Mutations at the interface between a nanobody and a bacterial peptidase

Target, a peptidase from Pseudomonadota (possibly a single domain of it): MSACAGSEPFALQVIGNSMMPEFPDGCIVIIEPDGVIKDGSYVVADTDEEVLLRRARTDGNKWWLEALEPGHPDIPSPGPTSMRGLVIQRAGRRRKDRKYYL

Starting binder, a 124-residue nanobody (VHH): QVQLQESGGGLVQAGGSLRLSCATSTHTFSLYSMAWFRQAPGKEREFVAVLGRSGSYTDYANSVKNRFTISRDNAKNTVYLQMNSLKPEDTAVYYCAASRSGYGGILRQGDVNWGQGTQVTVSS

This is the structural model for those sequences.
């Protein structure tokens, strides 16, 4: 119903190292607000502290958010309703640096 | 728009320390994620450190890890960057940045408020 909540895809620049090596600092990701989020999806998610780029995980009952770099604890999540969207593309200056996600 | 004013830059010898400050004009400072970036001559602006809204979340560029510490004082509406064990390659203009959209490993284009920068020069 809320078509306006599903805004057009938008770009974000990755900051920091928490999603190395998949999303290096400074890379650009394209976010689809209406994307279908499932186990293993990369997402932009709200948490109590911050809006984070993370890997969404689920066991069918619970959701949590993982960083790819060690040293970042898993964060419990209410699930897709707390997520701003799905990463559908990693942009890059060279074609070999670009990657598409479902 | 929040306005940001950096201070504390200067000339320091290698191995020395500086503390940068970034004061803000907004009464809602605690709603902002705060970050430091730097730009050396002829290079692109690069990430240095980020601090989440409540002060619990931090991340650092690998080149400054264990040497730099970001912190905030919400009572003074100020974010700090403590820079220890400085090296000549730390020479740059340092910029404070604020975002209500969050930084947490991402930067939404167009939603960032930037300061004017403060020069840090590290001599050998």
């Amino acid at each position: 119903m809320s078509a306006c909540a599903g805004s057009e895809p938008f770009a974000l620049q990755v900051i920091g190292n928490s999603m190395m090596p998949e999303f290096p600092d400074g890379c650009i990701v394209i976010i689809e607000p209406d994307g279908v989020i499932k186990d293993g999806s990369y997402v932009v998610a709200d948490t109590d502290e911050e809006v984070l780029l993370r890997r969404a995980r689920t066991d069918g009952n619970k959701w949590w958010l993982e960083a790819l770099e060690p040293g970042h604890p898993d964060i419990p999540s209410p699930g897709p309703t707390s997520m701003r969207g799905l990463v559908i593309q990693r942009a890059g200056r060279r074609r070999k640096d670009r990657k598409y996600y479902l | 728009q929040v306005q940001l004013q950096e201070s504390g830059g200067g000339l320091v010898q290698a191995g020395g320390s500086l503390r940068l400050s970034c004061a803000t004009s907004t009464h809602t400072f605690s709603l902002y994620s705060m970050a430091w970036f730097r730009q050396a001559p002829g290079k692109e602006r690069e990430f240095v450190a980020v601090l989440g809204r409540s002060g619990s979340y931090t991340d650092y560029a690998n080149s400054v890890k264990n040497r730099f510490t970001i912190s905030r004082d919400n009572a003074k509406n100020t974010v700090y960057l403590q820079m220890n064990s400085l090296k000549p390659e730390d020479t740059a203009v340092y910029y404070c940045a604020a975002s209500r959209s969050g930084y947490g490993g991402i930067l939404r284009q167009g939603d960032v408020n930037w300061g004017q920068g403060t020069q840090v020069t590290v001599s050998s």

The site combines strands and loops. Target strand residues L12, V14, V44, V51, L52 and L53 offer a hydrophobic surface, while Q13 and I15 offer backbone groups for hydrogen bonding. Target loops add polar N17, S18 and H72 and the acidic pair E49 and E50. In the starting binder, CDR2 meets the acidic pair and target N17, framework residue F47 rests against target I15, G16 and D25, and CDR3 reaches the strands.

Residues are numbered sequentially along each chain, not by an antibody scheme. All structures and outcomes are computed predictions, untested by experiment. The starting design serves as the first lead.

Trial 1. The predicted consequence of Y57L with S101K is weakened binding. In the current lead, binder Y57 in CDR2 lies against target E49, E50 and L52, while S101 in CDR3 only grazes target V51 and R84. The variant cannot be placed reliably on the target. Leucine may cover this surface less well than a tyrosine ring, but its effect cannot be separated from that of the lysine. Neither mutation is kept.

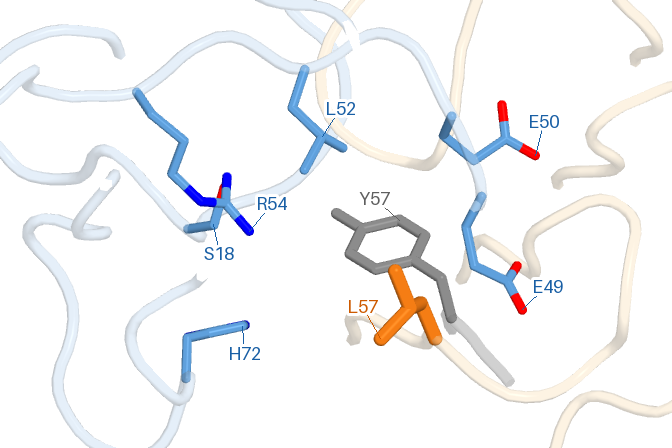
Y57L near target E49, E50 and L52, with the old side chain in gray, the new one in orange and target residues in blue. Dashes in these pictures mark polar contacts in a single prediction; the text counts only contacts that most of the models share.

Trial 2. As modelled, S33D with Y57F is a large loss for binding. Binder S33 in CDR1 hydrogen-bonds to target E50 in the current lead, and the variant has no dependable bound structure. Aspartate would put a negative charge beside that glutamate, while phenylalanine removes the tyrosine hydroxyl near the same acidic loop. Repulsion is a plausible cause, though either mutation could contribute, and both are dropped.

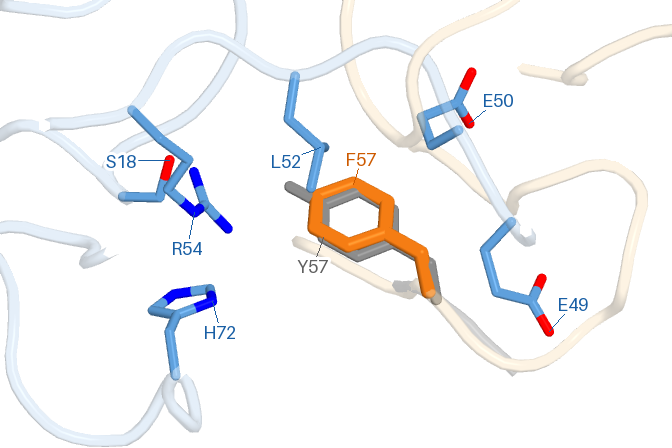
Y57F laid onto the earlier design's pose, near target E49, E50 and L52.

Trial 3. Predicted binding with Y57V and D59K worsens sharply. Binder D59 in CDR2 contacts target G16 and hydrogen-bonds to the N17 backbone. Lysine reverses its charge and cannot accept such a bond, and valine has much less reach than Y57. The variant's placement is uncertain, and the starting design remains the current lead.

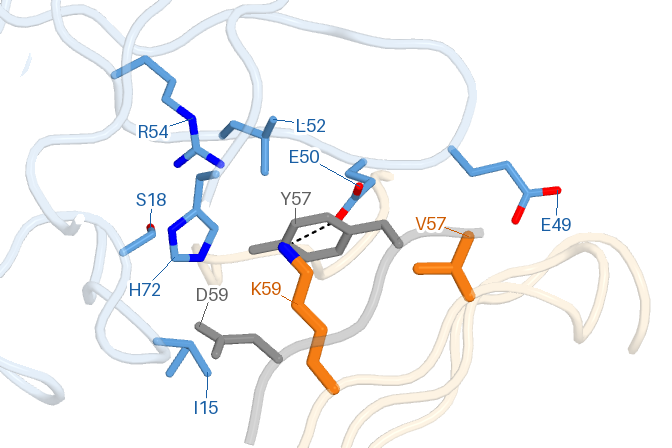
D59K and Y57V with target I15, S18, E50, L52, R54 and H72.

Trial 4. L107F leaves the binder's predicted hold on the target tighter. In CDR3, leucine packs against target Q13 and I15; phenylalanine keeps the I15 contact and forms a backbone-to-backbone hydrogen bond with Q13. Elsewhere, binder V50 gains contact with target I15, and binder Y103 meets target V51 and hydrogen-bonds to R84. Binder S33 loses its bond to target E50, and R53 and S54 lose backbone bonds to target E49. The ring may seat CDR3 better along the strand, outweighing those losses. This variant becomes the current lead.

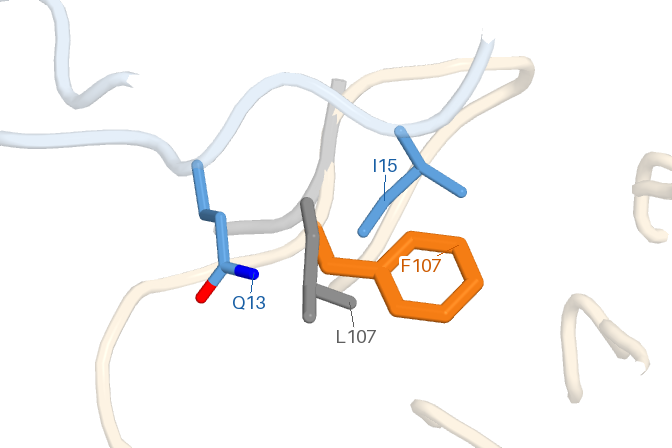
L107F beside target Q13 and I15.

Trial 5. The computed effect of R53E with F107L on binding is strongly unfavorable. F107L undoes the preceding gain at target Q13 and I15, and no reliable complex emerges. Binder R53 has only marginal contact with target E50, but reversing its charge so near an acidic loop may add a penalty. The current lead keeps R53 and F107.

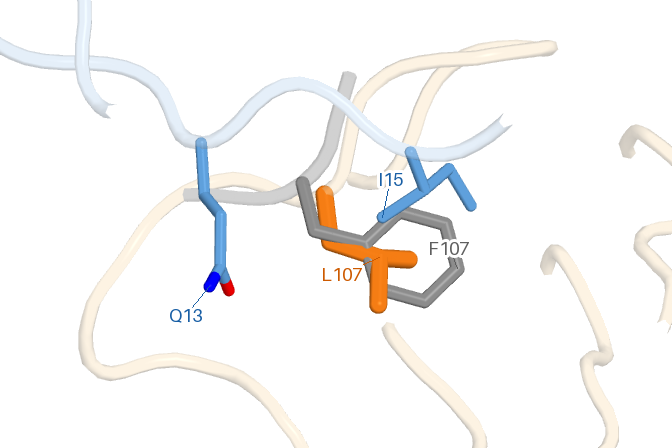
F107L beside target Q13 and I15.

Trial 6. The expected consequence of G104N is greatly weakened binding. Binder G104 in CDR3 hydrogen-bonds through its backbone to target E50, whereas the variant's contacts cannot be assigned with confidence. Glycine fits tight spaces and adopts backbone angles that are costly for other residues, and either property may matter here. G104 stays.

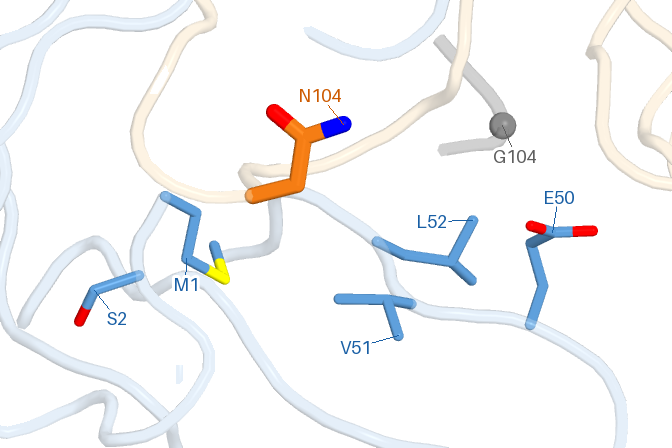
G104N superimposed on the earlier design's pose, near target E50, V51 and L52.

Trial 7. By prediction, Y103S is roughly neutral for binding. The CDR3 tyrosine packs against target V51 and R84 and hydrogen-bonds to R84. Serine gives up R84 but still touches V51, and it hydrogen-bonds to target E50 and the V51 backbone. One set of polar contacts appears to compensate for the other. The current lead retains Y103.

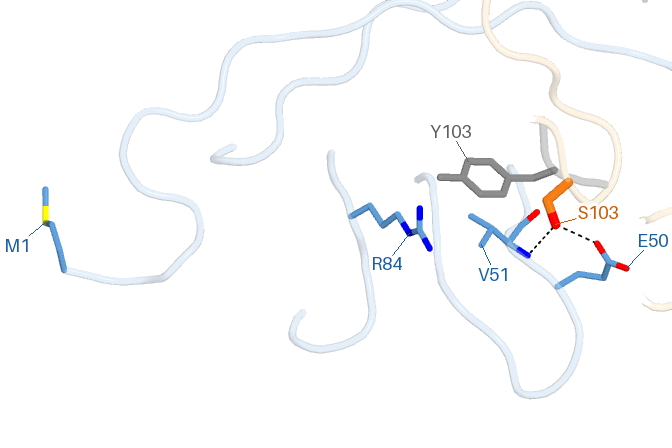
Y103S with target E50, V51 and R84.

Trial 8. Modelled binding with T58D worsens. This CDR2 position only brushes target H72, whether it holds threonine or aspartate. The variant even gains contacts elsewhere, including binder Y103 with target L12 and binder I106 with target V14, so the contacts do not explain the decline. The mutation is discarded.

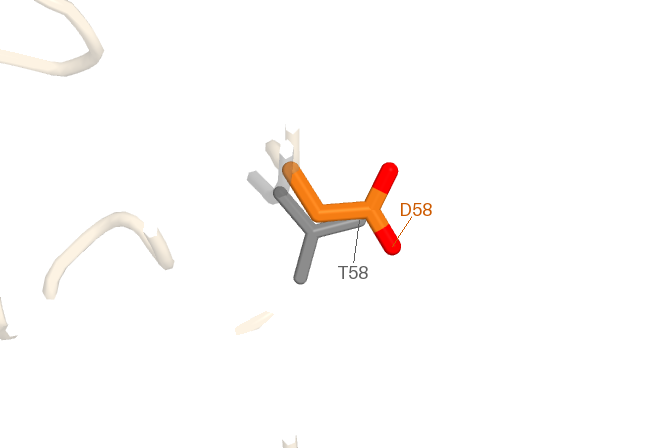
T58D, with no target residue close enough to be drawn.

Trial 9. Q109F leaves the predicted hold on the target about as it was. In CDR3, glutamine lies against target I28, and phenylalanine extends that contact to A11 and L12. The added hydrophobic contact brings no clear benefit, which suggests a tolerant position. Q109 is retained.

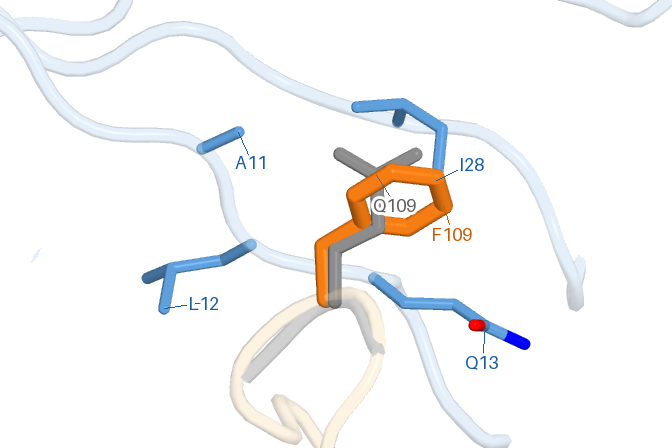
Q109F near target A11, L12, Q13 and I28.

Trial 10. The effect of G105F on binding is computed to be strongly unfavorable. Binder G105 in CDR3 makes a backbone-to-backbone hydrogen bond with target I15. Phenylalanine preserves that bond and reaches target L52, but binder I106 loses its own contact with L52, and binder D59 no longer packs against target H72. Although new hydrogen bonds appear in and beside CDR2, the ring may crowd or strain a closely fitted loop. G105 stays.

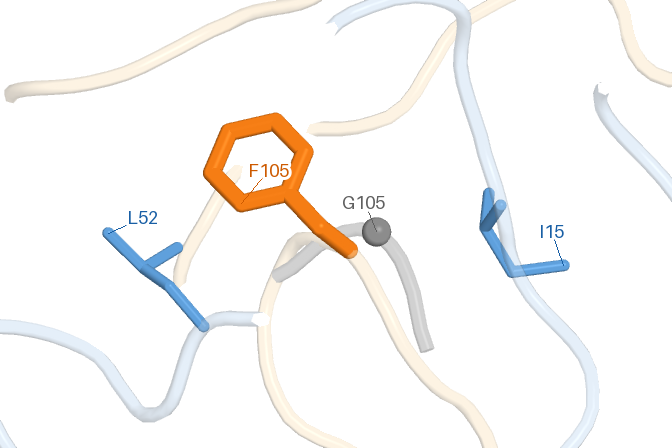
G105F with target I15 and L52.

Trial 11. The predicted consequence of S101R with F107W is strengthened binding. Binder position 101 has no persistent target contact before or after. Tryptophan at 107 keeps both the backbone bond to target Q13 and the packing against I15, so the contacts alone do not account for the gain. A larger ring may cover I15 better, or arginine may complement the target's acidic residues at a distance. The trial does not distinguish these possibilities, and both mutations enter the current lead.

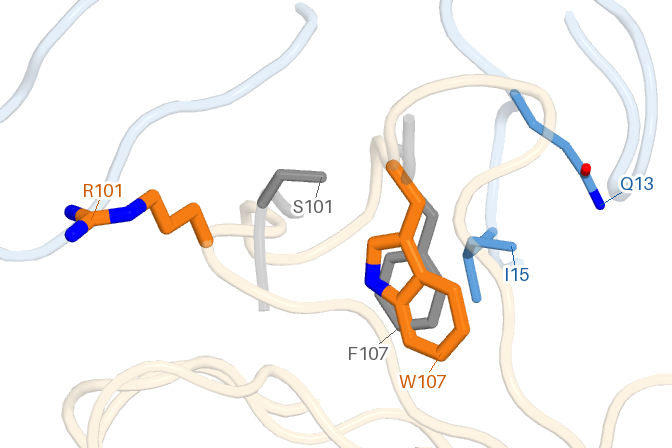
F107W and S101R, shown with target Q13 and I15.

Trial 12. As modelled, D59Y with Y103F is a major loss for binding. In the current lead, binder D59 hydrogen-bonds to the backbone of target N17 and S18, and binder Y103 to target R84. The mutations replace a compact carboxylate with a bulky ring and remove the hydroxyl at 103. Either could disrupt polar anchoring, but the variant gives no trustworthy pose to examine. Neither is kept.

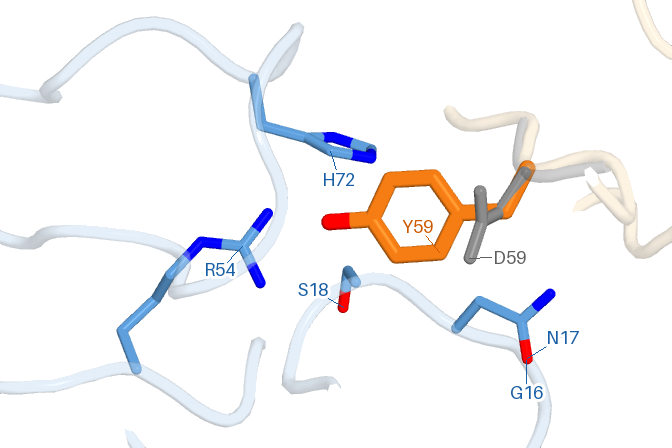
D59Y laid onto the earlier design's pose, near target G16, N17, S18 and H72.

Trial 13. Predicted binding with S56G and G104L worsens greatly. Binder position 56 in CDR2 stays at the fringe of the acidic loop. Leucine at 104 packs against target E50 and L52 but lacks the backbone hydrogen bond that glycine makes to E50. Together with trial 6, this suggests that a side chain fits poorly at 104, although S56G may contribute. The current lead is unchanged.

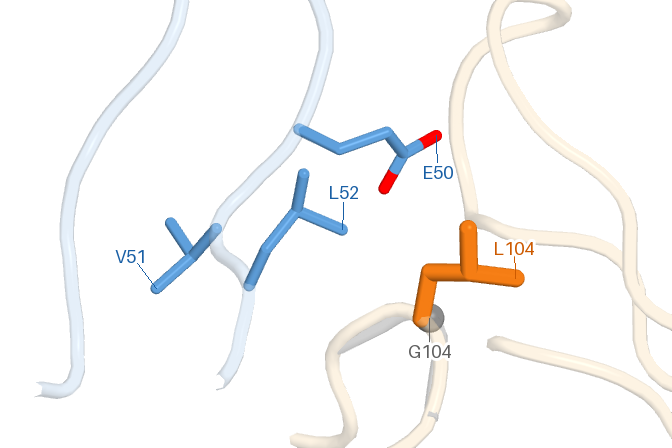
G104L beside target E50, V51 and L52.

Trial 14. G102Y with I106S leaves the modelled hold on the target much looser. Binder I106 in CDR3 sits against target L12, V44, L52 and L53, of which serine retains only L12. Binder position 102 merely trades a glancing contact with target E50 for one with V51, and binder Y103 loses its bond to target R84. A small polar residue on the hydrophobic surface is a likely cause, though it is not tested alone. Both mutations are dropped.

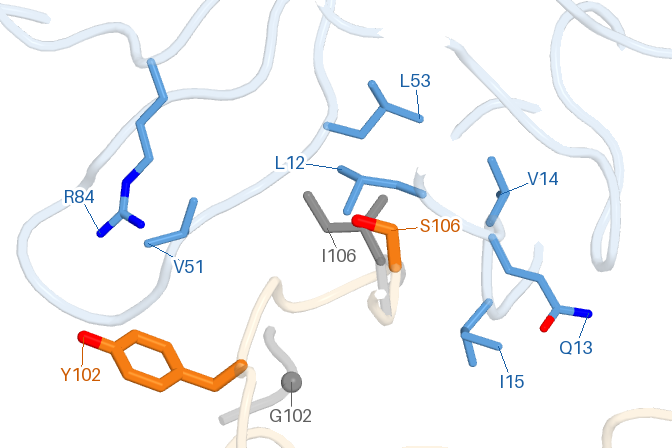
I106S and G102Y with target L12, V14, V51, L53 and R84.

Trial 15. The expected effect of G105R with R108S on binding is strongly unfavorable. In the current lead, binder G105 pairs with the target I15 backbone and binder R108 rests against target L12. No reliable placement is found for the variant. The result fits the intolerance of bulk at 105 suggested by trial 10, though shortening R108 could also matter. Neither mutation is carried forward.

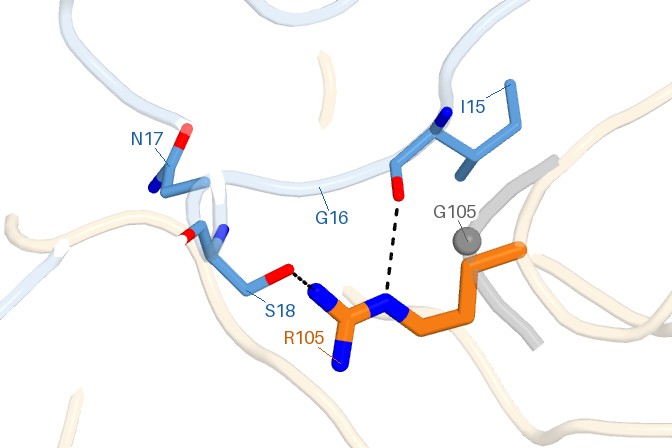
G105R near target I15, G16, N17 and S18.

Trial 16. The computed consequence of W107I is greatly weakened binding. Isoleucine keeps the backbone bond to target Q13 and still contacts I15, so no lost partner explains the drop. Read with trial 4, the result suggests that a broad aromatic face suits this spot better than a branched aliphatic side chain. W107 stays.

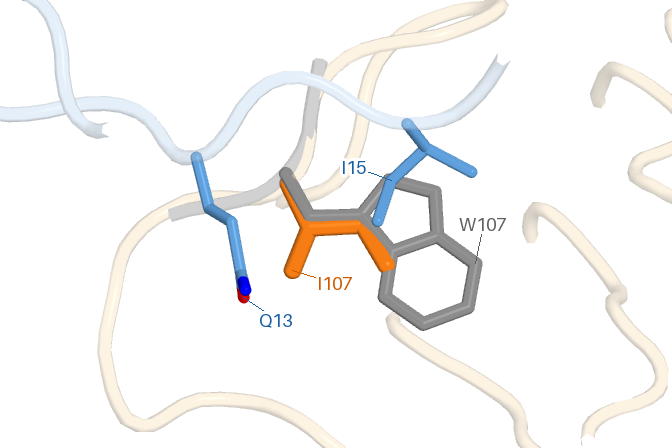
W107I beside target Q13 and I15.

Trial 17. By prediction, G52N with I106L is a gain for binding. In CDR2, glycine scarcely reaches target E50, whereas asparagine packs against it and forms a hydrogen bond. Leucine at 106 keeps the contacts with target L12, V44, L52 and L53 and adds V14 and V51. Binder Y103 also gains contact with target E50, while binder F37 loses target I15 and binder D59 loses its bonds to the N17 and S18 backbone. A neutral donor beside the glutamate and a better hydrophobic fit may both help, and their shares are unresolved. Both mutations are kept.

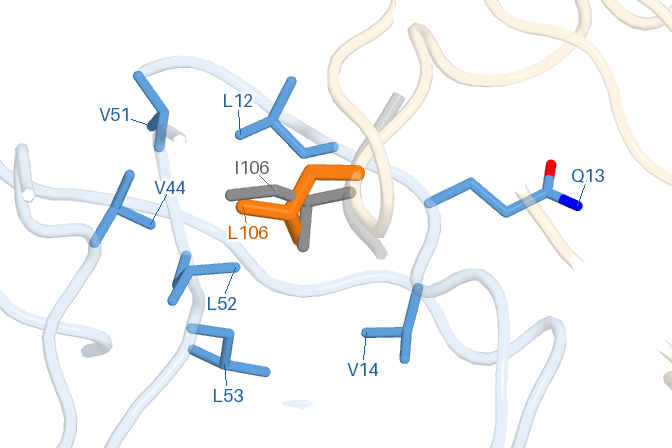
I106L among target L12, V14, V44, V51, L52 and L53.

The best design overall comes from trial 17 and carries G52N, S101R, I106L and L107W relative to the start. It is predicted to bind far better than the starting nanobody, and its interface is modelled with confidence.

Final binder: QVQLQESGGGLVQAGGSLRLSCATSTHTFSLYSMAWFRQAPGKEREFVAVLNRSGSYTDYANSVKNRFTISRDNAKNTVYLQMNSLKPEDTAVYYCAASRRGYGGLWRQGDVNWGQGTQVTVSS

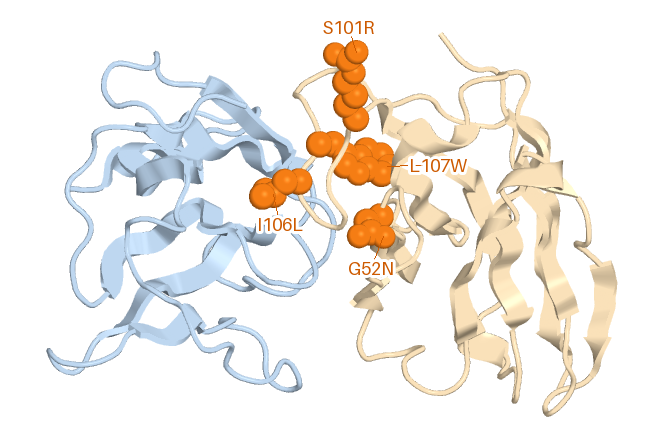
The whole final complex, with the target in pale blue, the binder in pale orange and side chains that differ from the start as orange spheres.

Against this target, the predictions favor an interface carried by binder residues 103 to 107 of CDR3. Glycines at 104 and 105 make backbone bonds to target E50 and I15. An aliphatic residue at 106, leucine in the best design, covers the hydrophobic strands, and an aromatic residue at 107 lies on target I15 while its backbone pairs with Q13. Position 103 accepts tyrosine or serine, both able to hydrogen-bond, and nearby 109 accepts glutamine or phenylalanine.

In CDR2, the favored combination is N52 bonding to target E50, Y57 against E50 and L52, and D59 bonding to H72, although the evidence for these, as for R101 in CDR3, comes only from paired mutations. The predictions argue against added bulk at binder 104 or 105, a branched aliphatic residue at 107 and aspartate at 58. With less certainty, they also disfavor a small polar residue at 106, replacement of Y57 or D59, and new negative charge at binder 33 or 53, near the target's E49 and E50.